The target is a bacterial acetyltransferase.

Target sequence: MPYWLKSNSAVIIGDVRLKPKVNIWPNAVLRGDLNYIQIGEQTNIQDGCVLHVTEELPVIIGKNVTIGHNAVVHGCTVEDDVLIGMGAIVLDGSHIGKGSIIAAGSVVLENQNIPEYSLIAGVPGKIIKKLSPQQAAKFADHAESYFELADRELEKVLIDE

Starting nanobody, numbered sequentially along the chain: QVQLQESGGGLVQPGGSLRLSCAASGRFLRILYESWFRQAPGKEREFVAVALIPEGFIFYADSVQGRFTVSRDDAKNTVYLQMNSLKPEDTAVYYCAIMVLLDDGRPPQYWGQGTQVTVSS

This is the structural model for those sequences.
Amino acid sequence: MPYWLKSNSAVIIGDVRLKPKVNIWPNAVLRGDLNYIQIGEQTNIQDGCVLHVTEELPVIIGKNVTIGHNAVVHGCTVEDDVLIGMGAIVLDGSHIGKGSIIAAGSVVLENQNIPEYSLIAGVPGKIIKKLSPQQAAKFADHAESYFELADRELEKVLIDE
Amino acid sequence: QVQLQESGGGLVQPGGSLRLSCAASGRFLRILYESWFRQAPGKEREFVAVALIPEGFIFYADSVQGRFTVSRDDAKNTVYLQMNSLKPEDTAVYYCAIMVLLDDGRPPQYWGQGTQVTVSS
């Protein structure tokens, strides 16, 4: 009985592949029309987010990822346990390594390869500091807390075979 | 449009304490993050501390962990860097940097003018 969760106002178009416990909040738009979107277990896509692909580039998002309010994730790969702050923009061809955090309002430019456990801030985003795995473990905890909230607040969508 | 005013620097003996302030004024909706950097003569500017406000995380450079603490007063739009157990190696010009959210949705970053901290016997 695996399920994911969505708001009535979330818009999902095309090839969007959702793992269990994914939660999609009001007014988020996931548009996998030109390519696919893949989202790992327990990842939250918060209010007003836009996820979109290109013909050449899917959007691939790992597990326990937080994509904060009004973030834009376009044609890129986001590894497990990443926290993308509200209003951040992640552009085509970029790769966000495991356990990294993108500060609110920051912009990750096209084709940037962000190593695991990195703190990114600014416009354009720059690596400010290397994080320990212990510091980054809090990001997965954050995603779990968001799932618990979503489980109370959002509509369950059962995953069929 | 947004202005930062730093204060609190000066000369202090090793082992002493200082508190730096960075007051933000002007037209903006909220602060997204607050950070501190420092630059010693002849060296690259280095990260000291950051508070990610919406995310609720605070990170410090290893060299200051346990000695420096960030805090803020939201009513005054002011951020603080409390520096304890100061060492000669902490001698530098300290800069605050903040990213704000403007009412048109842009998130510009602003830098303070810099405040000299000198730790010397």
């Amino acid at each position: 009985m695996p399920y994911w969760l969505k708001s009535n106002s979330a818009v999902i178009i095309g090839d969007v592949r959702l793992k269990p416990k994914v939660n999609i909040w009001p007014n988020a738009v996931l548009r996998g029309d030109l390519n696919y979107i893949q989202i790992g277990e327990q990842t939250n896509i918060q209010d007003g987010c836009v996820l979109h692909v290109t013909e050449e580039l899917p959007v691939i998002i790992g597990k326990n990822v937080t994509i904060g309010h009004n973030a834009v994730v376009h044609g890129c790969t986001v590894e497990d346990d990443v926290l993308i702050g509200m209003g951040a923009i992640v552009l085509d061809g970029s790769h966000i390594g495991k356990g990294s955090i993108i500060a609110a309002g920051s912009v990750v430019l096209e084709n940037q390869n962000i190593p695991e456990y990195s703190l990114i801030a600014g416009v354009p985003g720059k690596i400010i500091k290397k994080l320990s795995p212990q510091q980054a473990a809090k990001f997965a905890d954050h995603a779990e807390s968001y799932f618990e909230l979503a489980d109370r607040e959002l509509e369950k969508v059962l995953i069929d075979e | 449009q947004v202005q930062l005013q730093e204060s609190g620097g000066g000369l202090v003996q090793p082992g002493g304490s200082l508190r730096l302030s960075c007051a933000a004024s002007g037209r903006f909706l909220r602060i997204l993050y607050e950070s501190w950097f420092r630059q010693a003569p002849g060296k690259e500017r280095e990260f000291v501390a950051v508070a990610l406000i919406p995310e609720g995380f605070i990170f410090y450079a290893d060299s200051v962990q346990g000695r420096f603490t960030v805090s803020r007063d939201d009513a005054k739009n002011t951020v603080y860097l409390q520096m304890n157990s100061l060492k000669p190696e902490d001698t530098a010009v300290y800069y605050c940097a903040i990213m704000v959210l403007l009412d048109d949705g842009r998130p510009p970053q602003y830098w303070g003018q810099g405040t000299q901290v000198t730790v010397s016997s």

Every structure and every effect on binding described here is predicted by computation rather than measured.

## Design 1: L32T and Y33Q

The CDR1 mutations L32T and Y33Q are strongly disfavored by the calculation. In the starting nanobody, L32 rests against target A104, while Y33 covers target A103 and A121 and hydrogen-bonds to the backbone of G122. The variant cannot be placed reliably on the target. Smaller, polar side chains probably cover this alanine-rich patch poorly, though either mutation could be responsible.

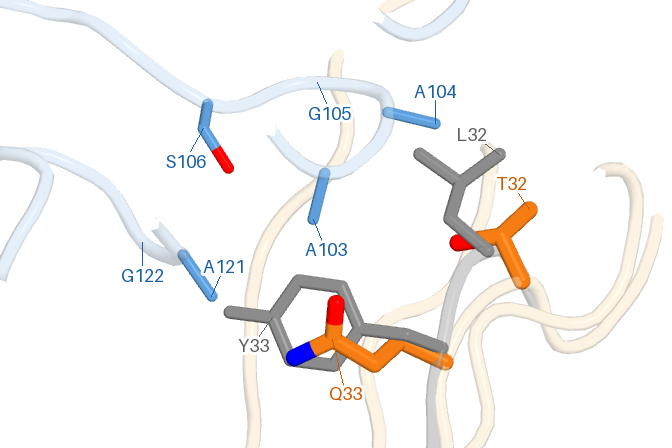
L32T and Y33Q, laid onto the earlier pose near target A103, A104, A121 and G122, with old side chains gray, new ones orange and target residues blue. Dashes in these pictures mark polar contacts in a single prediction; some don't hold up in repeat predictions, and the text doesn't count them.

## Design 2: P108A

P108A, in CDR3, is favored, and this becomes the best design so far. Neither proline nor alanine keeps a contact with the target, so the effect is presumably indirect, perhaps through a less constrained loop. In CDR2, V50 gains target I128, while L52, P54 and E55 lose target A103, A104 and G85, respectively. These shifts do not clearly explain the gain.

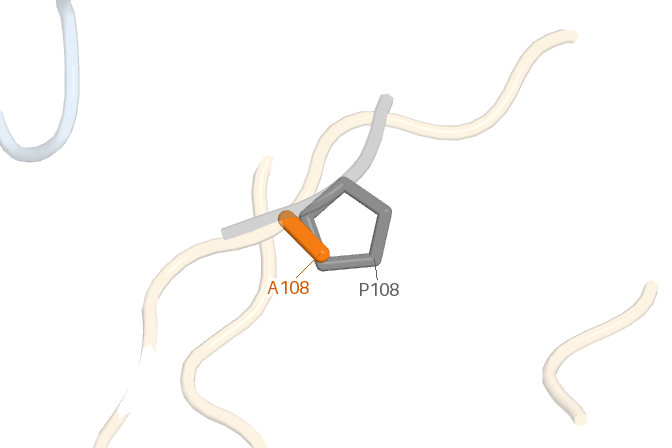
P108A, with no target residue close enough to be drawn.

## Design 3: F57M and D104S

Adding F57M in CDR2 and D104S in CDR3 is favored by the calculation, and both are carried forward. F57 lies among target L83, I101, K138 and F139, whereas methionine keeps only F139. Binder E55 picks up target L83 but loses its hydrogen bond to the backbone of A104. Binder position 104 has no lasting contact before or after. The contacts offer no obvious reason for the improvement, and neither mutation can claim it alone.

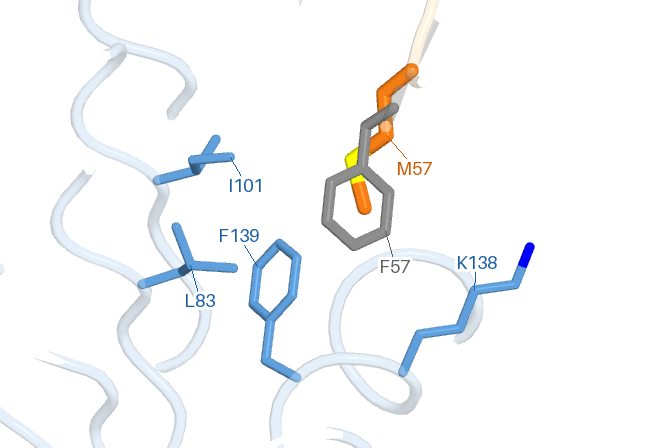
F57M beside target L83, I101, K138 and F139.

## Design 4: D103E and Q109E

With D103E and Q109E in CDR3, the calculation shows little preference, and design 3 stays the best so far. Binder position 103 stays clear of the target with either acid, and position 109 only grazes target G122 and V123 as glutamine or glutamate. The extra negative charge seems tolerated at this edge.

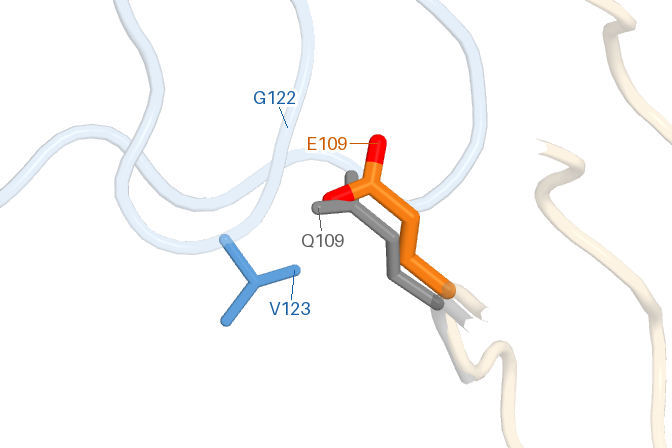
Q109E near target G122 and V123.

## Design 5: L102F

L102F, also in CDR3, is about neutral and is not kept. Neither side chain settles against the target, so the larger ring apparently has nothing to cover. Binder M99 loses its contact with target G122 at no evident cost.

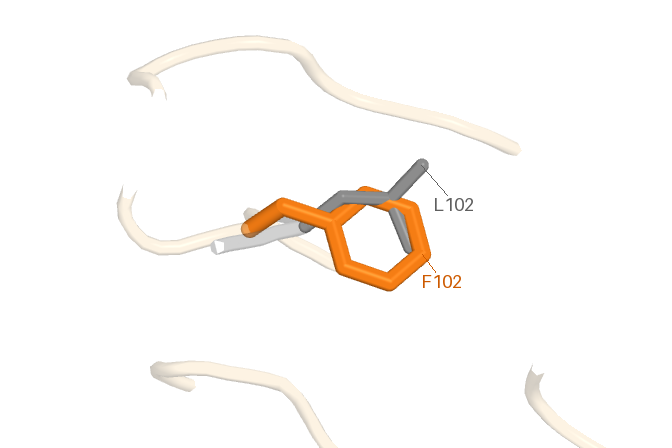
L102F, with no target residue near enough to be shown.

## Design 6: M57F and F59M

The calculation disfavors the CDR2 pair M57F and F59M. The restored phenylalanine at 57 meets target I101, L131 and Q135 instead of F139, while M59 keeps the ring's contacts with target L119, K129 and L131. Elsewhere, framework Y60 loses its backbone hydrogen bond to target K129, and M99 loses target G122. The missing hydrogen bond may matter, since it helps fasten the nanobody to this strand.

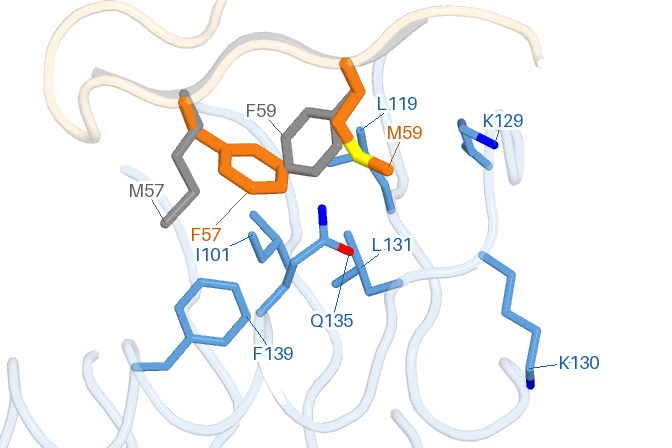
M57F and F59M among target I101, L119, K129, L131, Q135 and F139.

## Design 7: F59L

F59L alone is neither favored nor disfavored, so design 3 stands. Leucine keeps target K129 but no longer reaches L119 or L131. Binder E55 and M57 gain target F139 and Q135, respectively, while L52, P54 and M99 lose target I101, M86 and G122. A smaller hydrophobic residue appears adequate at 59, perhaps because its neighbors adjust.

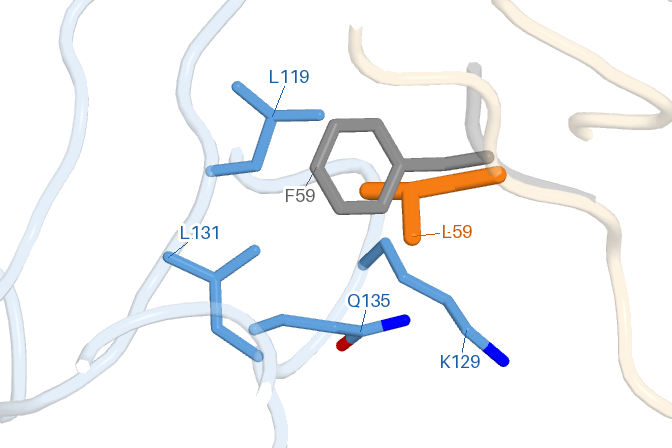
F59L beside target L119, K129, L131 and Q135.

## Design 8: L52I, P54W, E55Y and Q109L

Combining L52I, P54W and E55Y in CDR2 with Q109L in CDR3 is heavily disfavored. Beforehand, L52, P54 and E55 lie against target I101, M86 and L83, respectively, and Q109 skims target G122 and V123. Afterward, no dependable binding arrangement emerges. Two large rings may crowd a loop already close to the target, but their effects cannot be separated from the others.

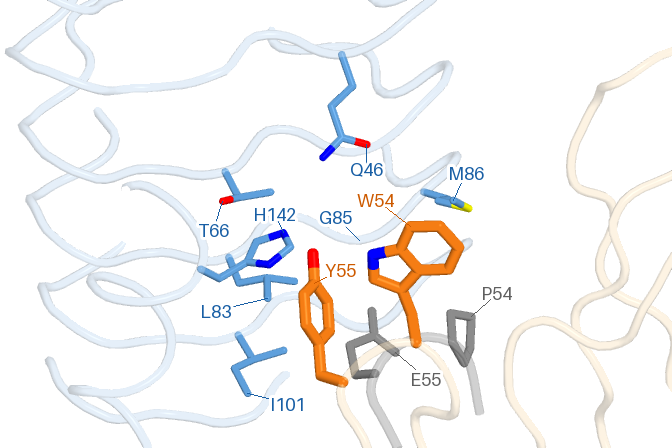
P54W and E55Y near target L83, G85, M86 and I101.

## Design 9: Y33M, L52I, M57L and M99L

Y33M, L52I, M57L and M99L, spread over all three CDRs, are together strongly disfavored by the calculation. The original residues cover much of the site: Y33 on target A103, A104 and A121, L52 on I101, M57 on F139, and M99 on G105 and G122. The variant's position on the target is uncertain, even though every replacement is hydrophobic. Losing the tyrosine's ring and its hydrogen bond to target G122 is a plausible cause, echoing design 1.

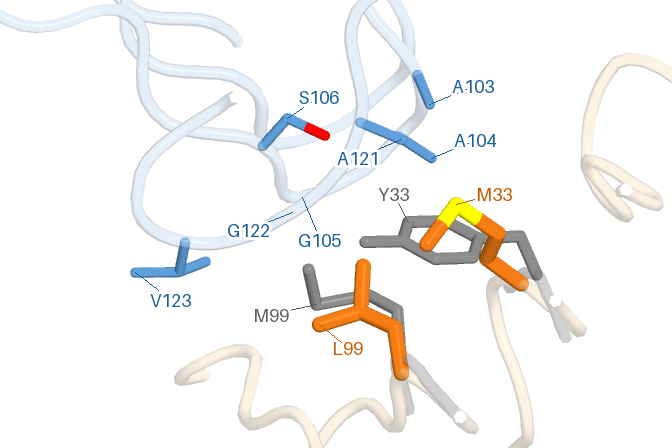
Y33M and M99L by target A103, A104, G105, A121 and G122.

## Design 10: P54A, L101M, L102F and Q109E

The calculation favors P54A in CDR2 together with L101M, L102F and Q109E in CDR3, giving a new best design so far. A54 keeps the proline's contact with target M86, and M101 now reaches that same methionine, where leucine had no stable contact. Binder E55 regains its hydrogen bond to the backbone of target A104, although L52 loses target I101. F102 stays off the target, and E109 remains peripheral.

L102F and Q109E both appeared in neutral designs, which points tentatively to positions 54 and 101. A flexible methionine could help enclose target M86, while alanine may let CDR2 settle differently.

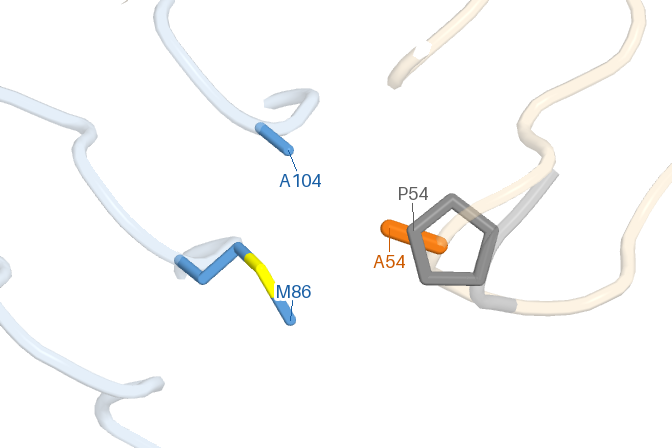
P54A next to target M86 and A104.

## Design 11: E55L, F59E, M101Q and P107L

E55L and F59E in CDR2, with M101Q and P107L in CDR3, are sharply disfavored. In design 10, E55 touches target I101 and hydrogen-bonds to A104, F59 spans target L119, K129, L131 and Q135, M101 meets target M86, and P107 sits on target G105. The variant yields no trustworthy complex. Leucine cannot make a side-chain hydrogen bond, and glutamate at 59 puts a charge against target leucines. Both are likely liabilities, though neither is tested alone.

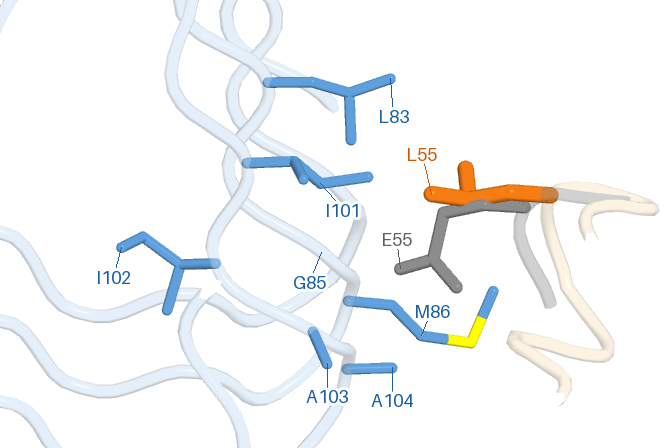
E55L, laid onto the earlier pose near target L83, G85, I101 and A104.

## Design 12: M57F

M57F on its own leaves the prediction essentially unchanged, and methionine stays. The ring again touches target L83, I101 and K138 as well as F139. Binder L52 regains target I101, while V50 loses target I128. This site seems to accept either hydrophobic residue, with no reward for the broader contact. That hints that F57M was not the main source of design 3's gain, although the background now differs.

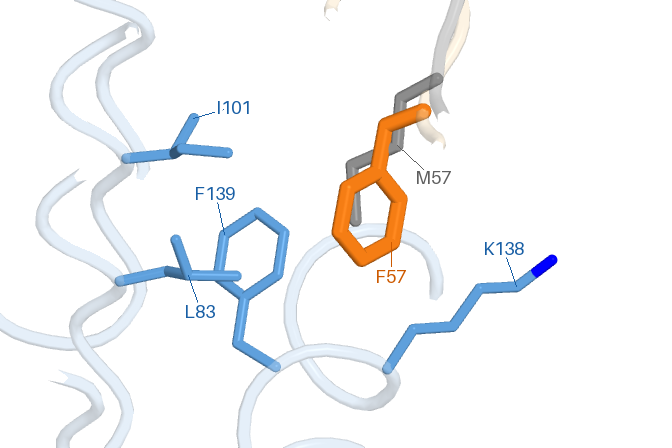
M57F among target L83, I101, K138 and F139.

## Design 13: L32Y, V50A, A54Y and E55N

L32Y in CDR1, joined by V50A, A54Y and E55N in CDR2, is strongly disfavored. L32 and A54 both border target M86, with L32 also on A104. V50 covers target I128, and E55 touches target I101 and bonds to the A104 backbone. With the mutations, the nanobody finds no convincing placement. Tyrosines may overfill the space around M86, while the shorter residues at 50 and 55 may fall short of their partners.

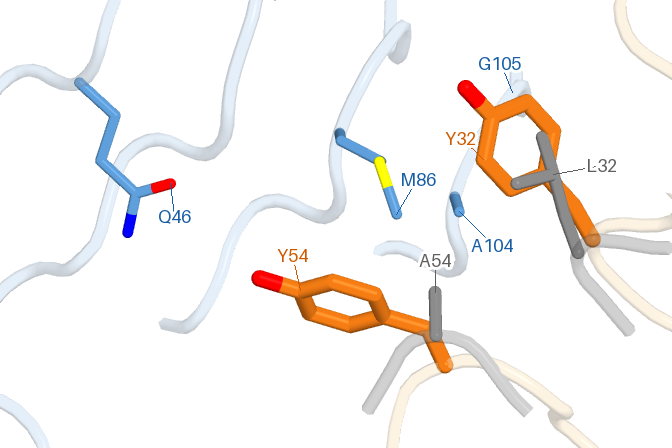
L32Y and A54Y around target Q46, M86, A104 and G105.

## Design 14: E109R

Reversing a CDR3 charge with E109R is disfavored by the calculation. Glutamate only brushes target G122 and V123, whereas arginine rests against G122, and binder L52 regains target I101. The added contacts do not explain the decline. Since glutamine and glutamate both seem acceptable, arginine's positive charge or length may suit this edge poorly.

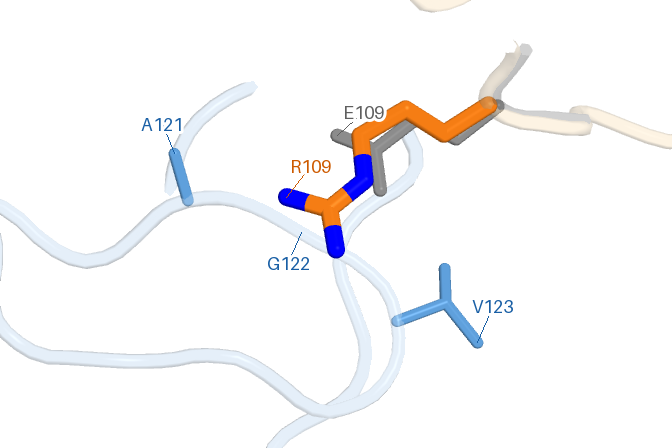
E109R beside target A121, G122 and V123.

## Design 15: R30E and M99Y

The calculation strongly disfavors R30E in CDR1 paired with M99Y in CDR3. R30 lies against target M86, a contact glutamate does not keep. Y99 retains the methionine's contact with target G105, hydrogen-bonds to its backbone and reaches V123. Meanwhile, binder L32, V50 and P107 lose target M86, I128 and G105, respectively, though L52 regains I101. Uncovering M86 and displacing P107 may outweigh the new hydrogen bond, but the two mutations are not separated.

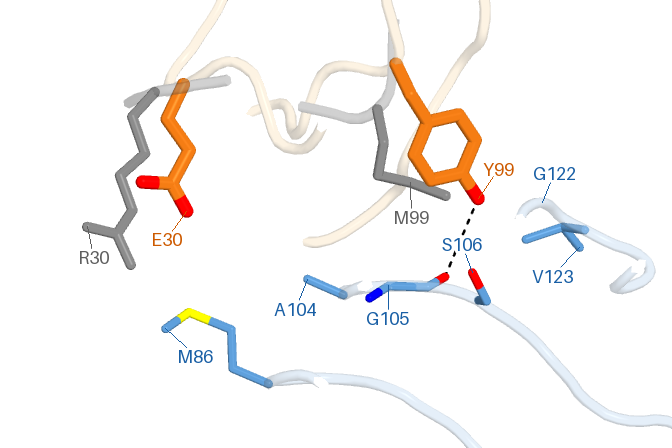
R30E and M99Y near target M86, G105, G122 and V123.

## What the predictions favor

The best design overall is design 10, carrying P54A, F57M, L101M, L102F, D104S, P108A and Q109E. It is strongly favored over the starting nanobody, and its interface is predicted with confidence.

Final sequence: QVQLQESGGGLVQPGGSLRLSCAASGRFLRILYESWFRQAPGKEREFVAVALIAEGMIFYADSVQGRFTVSRDDAKNTVYLQMNSLKPEDTAVYYCAIMVMFDSGRPAEYWGQGTQVTVSS

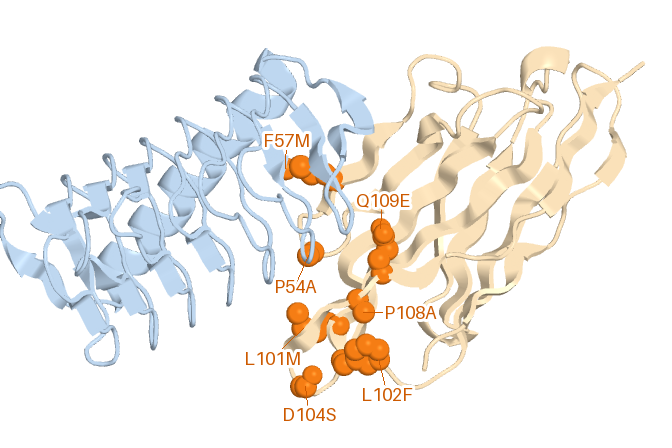
The final complex, with the target pale blue, the binder pale orange and side chains that differ from the start as orange spheres.

The predictions favor close, largely nonpolar coverage of this target, held by hydrogen bonds to its backbone. Binder Y33 covers target A103 and A121 and bonds to G122, while E55 bonds to target A104. Every design replacing either is strongly disfavored, though always with other mutations present. Target M86 is surrounded by binder R30, L32, A54 and M101, where nonpolar or long flexible side chains fit and position 54 seems best kept small. Binder M99 and P107 cover target G105.

The framework contributes too: F37 and F47 join V50 on target I128, while target K129 takes a backbone hydrogen bond with Y60 and a salt bridge with D62. Nearby, positions 57 and 59 suit hydrophobic residues, with methionine or phenylalanine accepted at 57 and phenylalanine or leucine at 59. Away from direct contact, alanine is favored over proline at 108.

The calculation argues against arginine at 109 and, less directly, against large rings at 32, 54, 55 or 99 and acids at 30 or 59. It also favors preserving the existing fit over simply adding contacts.